Client: The target is an IclR family transcriptional regulator from Desulfovibrionaceae: MSRPERRNQLSRCITLMTALAPHIVSGLSVTELSQKAGLPASVVCRDMEELKAVGWAEKLESGRWSLTTKPISLAVACDLALKTARERQDDFKRNVTAGGFRLMEK

The starting minibinder is: SEFEEYISKMDPDDAKAARKSFEFAEEMADEQGISSSELKDMIMERAKEYKELLGGPDSEDPDLYFLAFVLALFTILAELILRSL

The predicted pose of the binder on its target:
């Protein structure tokens, strides 16, 4: 059986957001989004309004849709968090290795 | 391929969305001289790290594969967007 309609909306919104990424300055029209994502225009309109409601998309003065800074800022925060976690893991490995060499030398 | 094997672990609708989203990232990466093979490698490196942090390397949860892929893709897209500005 297929997933709930709301869960499918999540996947559609991911697709729409990535379609917008190369066009952050000019945006895309509903027609362009529909063609790129392979979705009916009515579905695109509904999904984009949902993204706007949570502040992740905006309708430009031209009538085209674009991403706000919020999803971009979130992505930057996630990348920093991953880098920080890796550094802590590397520090642990280095400290364990150094301690092991000191014990062997004695 | 490692990329195709990773995506194959997702539910069908998620996999379709992941493949389509990769195509859009390819468009942006190409403009910056990043090949499709290179982009796949960048995504896989980050996706595996996110998956390990979120649920461990042995998890077979299809939603975890999709979540980690999306996070990896969006961090790369954010970097590419910032470079284009």
């Amino acid at each position: 059986m297929s997933r709930p309609e709301r869960r499918n909306q999540l996947s559609r919104c991911i697709t729409l957001m990535t379609a917008l990424a190369p066009h952050i300055v000019s945006g895309l029209s509903v027609t362009e989004l529909s063609q790129k994502a392979g979705l009916p225009a009515s579905v695109v309109c509904r999904d984009m309004e949902e993204l706007k409601a949570v502040g992740w998309a905006e309708k430009l003065e031209s009538g085209r849709w674009s991403l706000t800074t919020k999803p971009i800022s979130l992505a930057v925060a996630c990348d920093l968090a991953l880098k920080t976690a890796r550094e802590r893991q590397d520090d642990f490995k280095r400290n364990v290795t150094a301690g092991g060499f000191r014990l062997m030398e004695k | 391929s490692e990329f195709e094997e990773y995506i194959s672990k997702m539910d069908p609708d998620d996999a379709k969305a992941a493949r389509k989203s990769f195509e859009f990232a390819e468009e942006m990466a190409d403009e910056q001289g990043i090949s499709s093979s290179e982009l796949k490698d960048m995504i896989m490196e980050r996706a595996k790290e996110y998956k390990e942090l979120l649920g461990g390397p042995d998890s077979e949860d299809p939603d975890l594969y999709f979540l980690a892929f999306v996070l990896a893709l969006f961090t790369i897209l954010a970097e590419l967007i910032l470079r284009s500005l």

Consultant: Every structure and outcome here is a computed prediction, not a measurement.

Client: What does Glu49Ala do to the binder?

Consultant: It comes out ahead in the prediction and becomes the running best. In binder helix 3, Glu49 lies against target Leu82 and forms a salt bridge with target Arg86. Alanine keeps only the Leu82 contact, so that bridge appears dispensable.

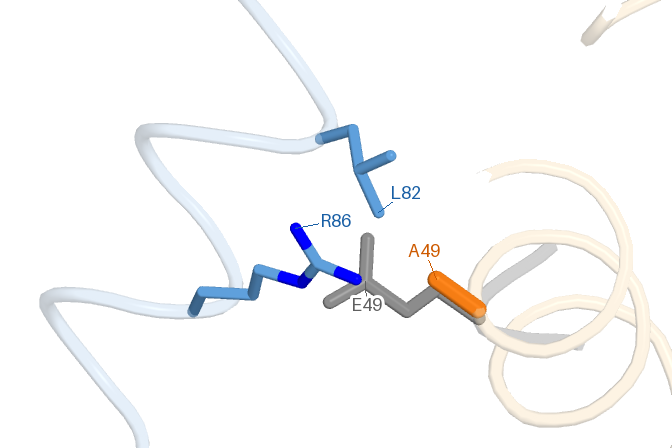
Glu49Ala beside target Leu82 and Arg86, with the old side chain gray, the new one orange and target residues blue. Only one of the repeated predictions is pictured each time, with dashes for its possible hydrogen bonds; the text counts only contacts that most of the models share.

Client: And Asp13Leu + Leu73Gln + Thr75Tyr?

Consultant: That design falls far behind. Beforehand, binder Asp13 and Leu73 graze target Asn8 and Thr18 respectively, and Thr75 rests on target Asp79. Afterward, the binder cannot be placed reliably. Tyrosine may crowd the interface, but no edit can be singled out.

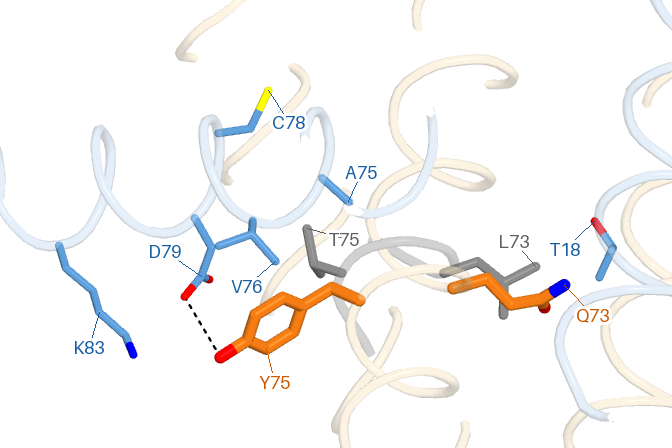
Thr75Tyr and Leu73Gln with target Thr18, Ala75, Cys78 and Asp79.

Client: What about Ser21Ala?

Consultant: It comes out behind. Ser21, in binder helix 2, both touches and hydrogen-bonds to target Thr18. Alanine still touches it but has no hydroxyl. The lost bond probably outweighs a new contact between binder Thr75 and target Cys78.

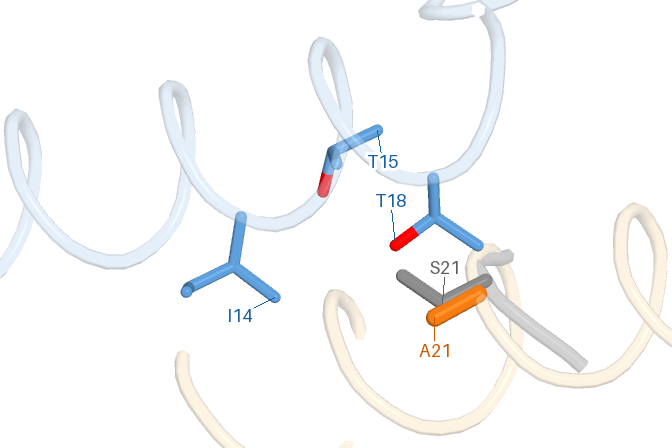
Ser21Ala with target Ile14, Thr15 and Thr18.

Client: How does Phe24Tyr + Leu53Met fare?

Consultant: Far behind, with no dependable binding arrangement. Binder Phe24 sits against target Thr18, Ala19 and Lys36, and binder Leu53 against target Leu82 and Ala85. An added hydroxyl may fit poorly, or flexible methionine may replace leucine badly.

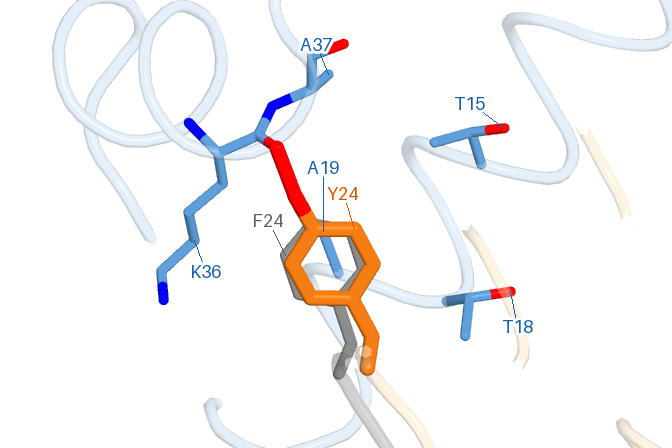
Phe24Tyr with target Thr18, Ala19 and Lys36.

Client: And Leu77Trp alone?

Consultant: The prediction puts it far behind. Leu77, in binder helix 4, fits against target Thr18 and Ala21. With tryptophan the docking becomes uncertain, suggesting too little room for its double ring.

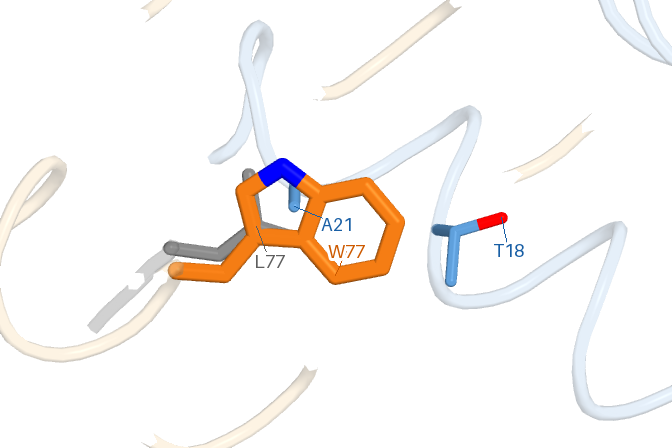
Leu77Trp with target Thr18 and Ala21.

Client: What happens with Arg46Lys + Leu67Tyr?

Consultant: This design comes out ahead, and both edits carry forward. Binder Lys46 preserves arginine's salt bridge to target Asp79 and also leans on target Leu82. Binder Tyr67 reaches target Arg7, where leucine has no lasting partner. Either added contact could explain the gain.

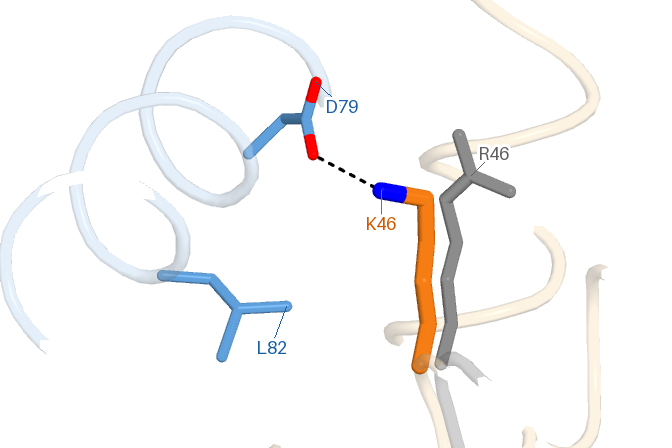
Arg46Lys with target Asp79 and Leu82.

Client: Then Lys46Arg + Ala78Arg?

Consultant: It lands far behind and has no trustworthy placement. Arginine at binder position 46 bridges to target Asp79 in earlier designs, just as lysine does, so suspicion falls on position 78. There the binder's alanine skims target Ile72, Ala75 and Val76, a nonpolar patch likely to reject a long, charged side chain.

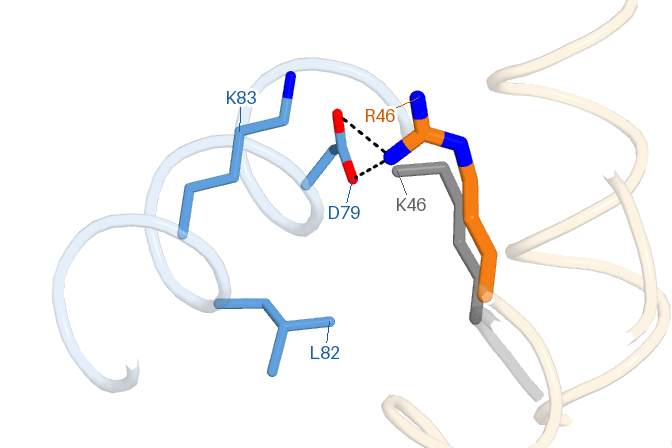
Lys46Arg with target Asp79, Leu82 and Lys83.

Client: What about Tyr50Lys + Asp63Phe?

Consultant: Also far behind, with the complex left uncertain. Binder Tyr50 hydrogen-bonds to the backbone of target Cys78 and rests against that residue and Leu82. Binder Asp63 pairs with target Arg7. Losing either the aromatic fit or the charge pair could be costly.

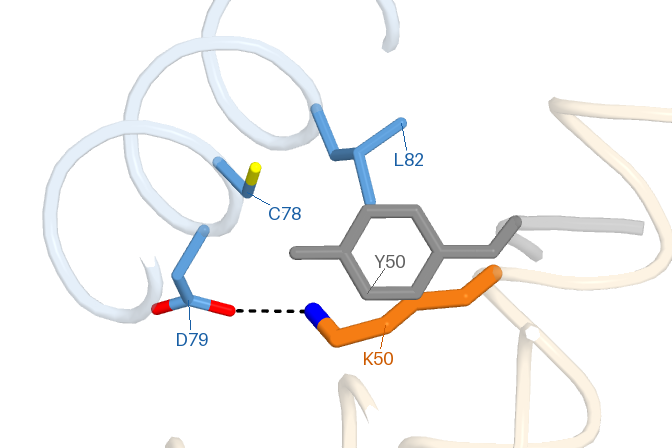
Tyr50Lys with target Cys78, Asp79 and Leu82.

Client: And Glu27Asp + Leu53Tyr + Leu82Tyr?

Consultant: The design trails the running best by a wide margin. Binder Tyr53 keeps target Ala85 and adds target Leu82, while binder positions 27 and 82 lose their faint contacts. Binder Leu71 gains target Cys78, but binder Met28 and Phe66 leave target Ala21 and Ile14 respectively. Those nonpolar losses may outweigh the gains.

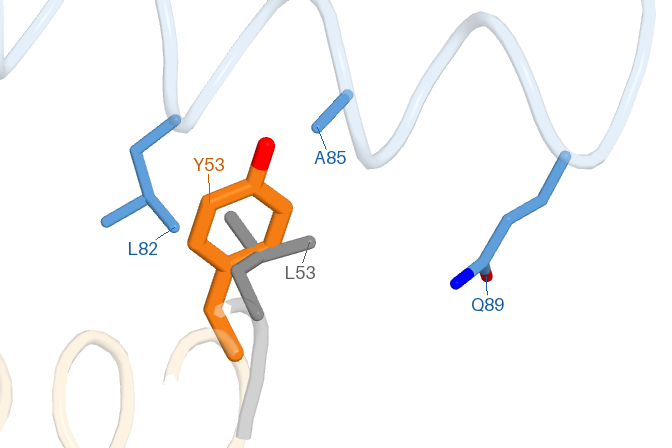
Leu53Tyr with target Leu82, Ala85 and Gln89.

Client: How about Ala17His + Ile81Met?

Consultant: It comes out far behind. Binder His17 keeps alanine's contact with target Ser11, adds target Arg12 and hydrogen-bonds to target Thr15. Binder Met81 meets target Ala21 and Ile72 as isoleucine does, and binder Glu27 gains a bridge to target Lys36. These contacts do not explain the loss.

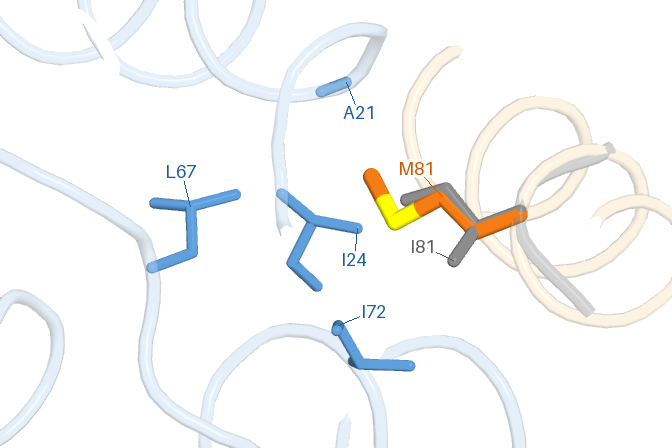
Ile81Met with target Ala21, Ile24, Leu67 and Ile72.

Client: What does Glu27Lys + Glu52Leu do?

Consultant: It drops far behind. Binder Glu27 brushes target Pro22 and Lys36, and Glu52 brushes target Gln89; neither replacement holds a contact. Binder Lys20 and Thr75 gain contacts, while Met28 loses target Ala21. A positive charge near target Lys36 may be unfavorable, though this design does not isolate it.

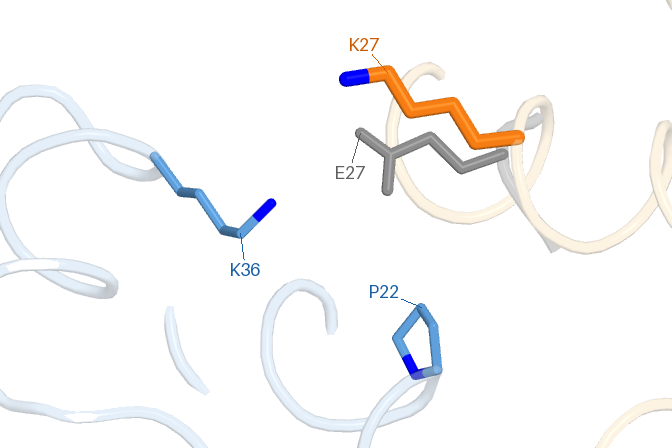
Glu27Lys with target Pro22 and Lys36.

Client: And Phe74Thr?

Consultant: Far behind in the prediction. Binder Phe74 spreads its ring across target Ile14, Met17 and Thr18, whereas threonine only grazes target Ala75. Neighboring binder Thr75 picks up target Ala75 and Cys78, but apparently cannot replace that hydrophobic coverage.

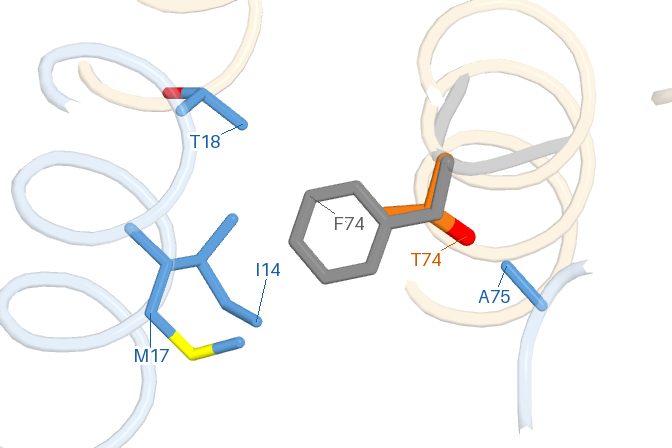
Phe74Thr with target Ile14, Met17, Thr18 and Ala75.

Client: What about Asp13Glu + Asp14His + Met28Leu?

Consultant: That comes out ahead and becomes the running best. Binder position 13 stays peripheral. His14 gives up aspartate's bridges to target Arg3 and Arg7 and its hydrogen bond to target Ser11, and binder Asp11 also loses Arg3. Binder Leu28 keeps target Pro22 but not Ala21. A new bridge from binder Glu27 to target Lys36 may help, but the contacts leave the gain largely unexplained.

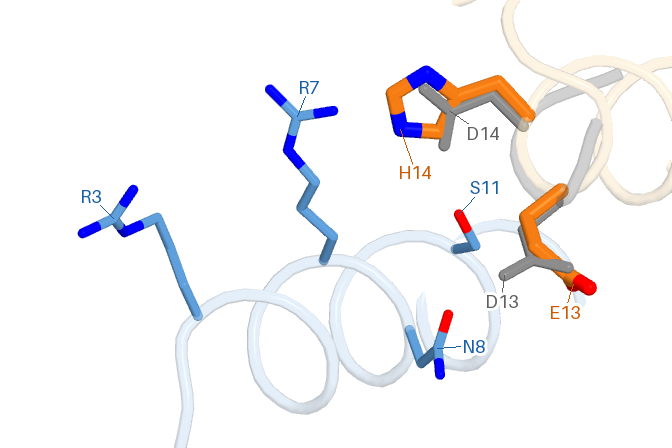
Asp13Glu and Asp14His with target Arg3, Arg7, Asn8 and Ser11.

Client: How does Ser21Ala + Glu27Lys fare on that background?

Consultant: It finishes far behind, without a reliable docked structure. Binder Glu27 now touches target Pro22, hydrogen-bonds to His23 and pairs with Lys36, so reversing its charge plausibly brings repulsion. Alanine also removes the hydroxyl that bonds to target Thr18, an edit already unfavorable alone.

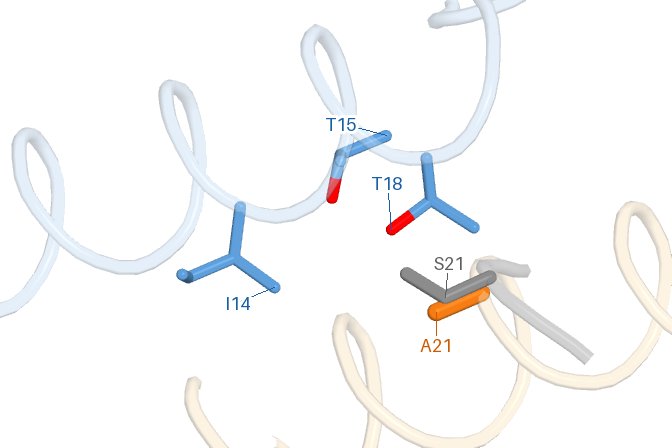
Ser21Ala with target Ile14, Thr15 and Thr18.

Client: And Glu45Asp + Phe66Tyr?

Consultant: The pair moves ahead and is kept. Binder Glu45 hardly meets target Arg86, but the shorter aspartate forms a salt bridge and a backbone hydrogen bond with it. Binder Tyr66 retains target Ile14 and adds Ser11. Elsewhere, binder His14 bonds to target Arg7 and Tyr67 reaches target Leu10, while binder Ala17, Lys20 and Tyr50 shed some packing. Either edit could be responsible.

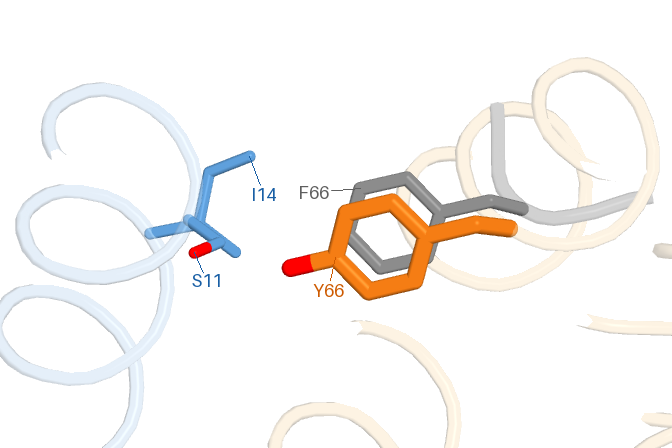
Phe66Tyr with target Ser11 and Ile14.

Client: What does Glu79Lys do?

Consultant: It comes out about level, so the running best keeps Glu79. Lysine turns a like-charge encounter with target Asp79 into a salt bridge. However, binder Lys46 now sits near the positive target Arg86, and binder Leu71 loses target Cys78, so the effects may cancel.

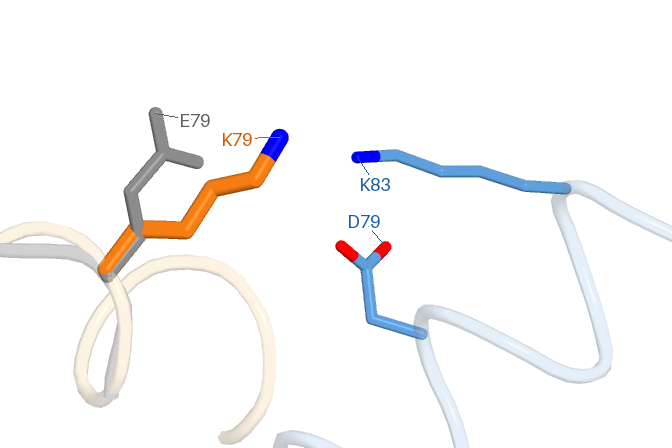
Glu79Lys with target Asp79 and Lys83.

Client: And His14Asp + Asp45Gln?

Consultant: That falls far behind. Binder Asp14 replaces histidine's hydrogen bond to target Arg7 with a salt bridge, but binder Asp11 loses its own bridge there, and Tyr66 leaves target Ser11. Neutral Gln45 lets go of target Arg86, a plausible cost despite new hydrogen bonds from binder Lys20 and Tyr67, though the edits cannot be separated.

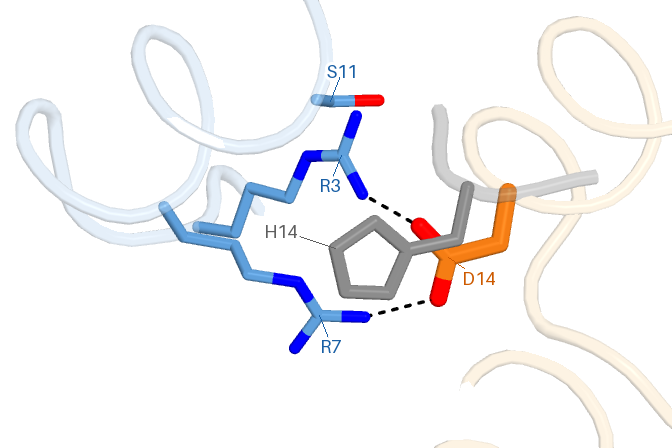
His14Asp with target Arg3, Arg7 and Ser11.

Client: Which design is best overall?

Consultant: The one carrying Asp13Glu + Asp14His + Met28Leu + Glu45Asp + Arg46Lys + Glu49Ala + Phe66Tyr + Leu67Tyr. It comes out far ahead of the start, with a confidently predicted interface: SEFEEYISKMDPEHAKAARKSFEFAEELADEQGISSSELKDMIMDKAKAYKELLGGPDSEDPDLYYYAFVLALFTILAELILRSL

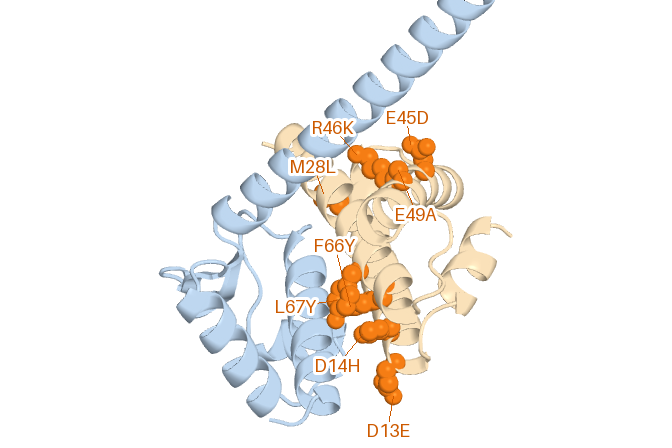
The final complex, with the target pale blue, the binder pale orange and side chains that differ from the start as orange spheres.

Client: What does this target want from a binder?

Consultant: The predictions favor a largely hydrophobic face on binder helix 4: Phe74 over target Ile14, Met17 and Thr18, with Leu77 and Ile81 at target Ala21. Tyrosines at binder positions 66 and 67, each introduced with another edit, extend that face to target Ser11 and Leu10.

On binder helix 2, they favor Ser21's hydroxyl and Phe24's ring at target Thr18, and Glu27 facing target Lys36. On helix 3, they favor Asp45 opposite target Arg86 and Lys46 opposite target Asp79, with small Ala49 and aromatic Tyr50 against target Leu82.

The clearest things to avoid in the binder are shrinking Phe74, enlarging Leu77 to tryptophan and removing Ser21's hydroxyl. Positive charges at binder positions 27 and 78 also look unfavorable, although that evidence comes only from combined edits.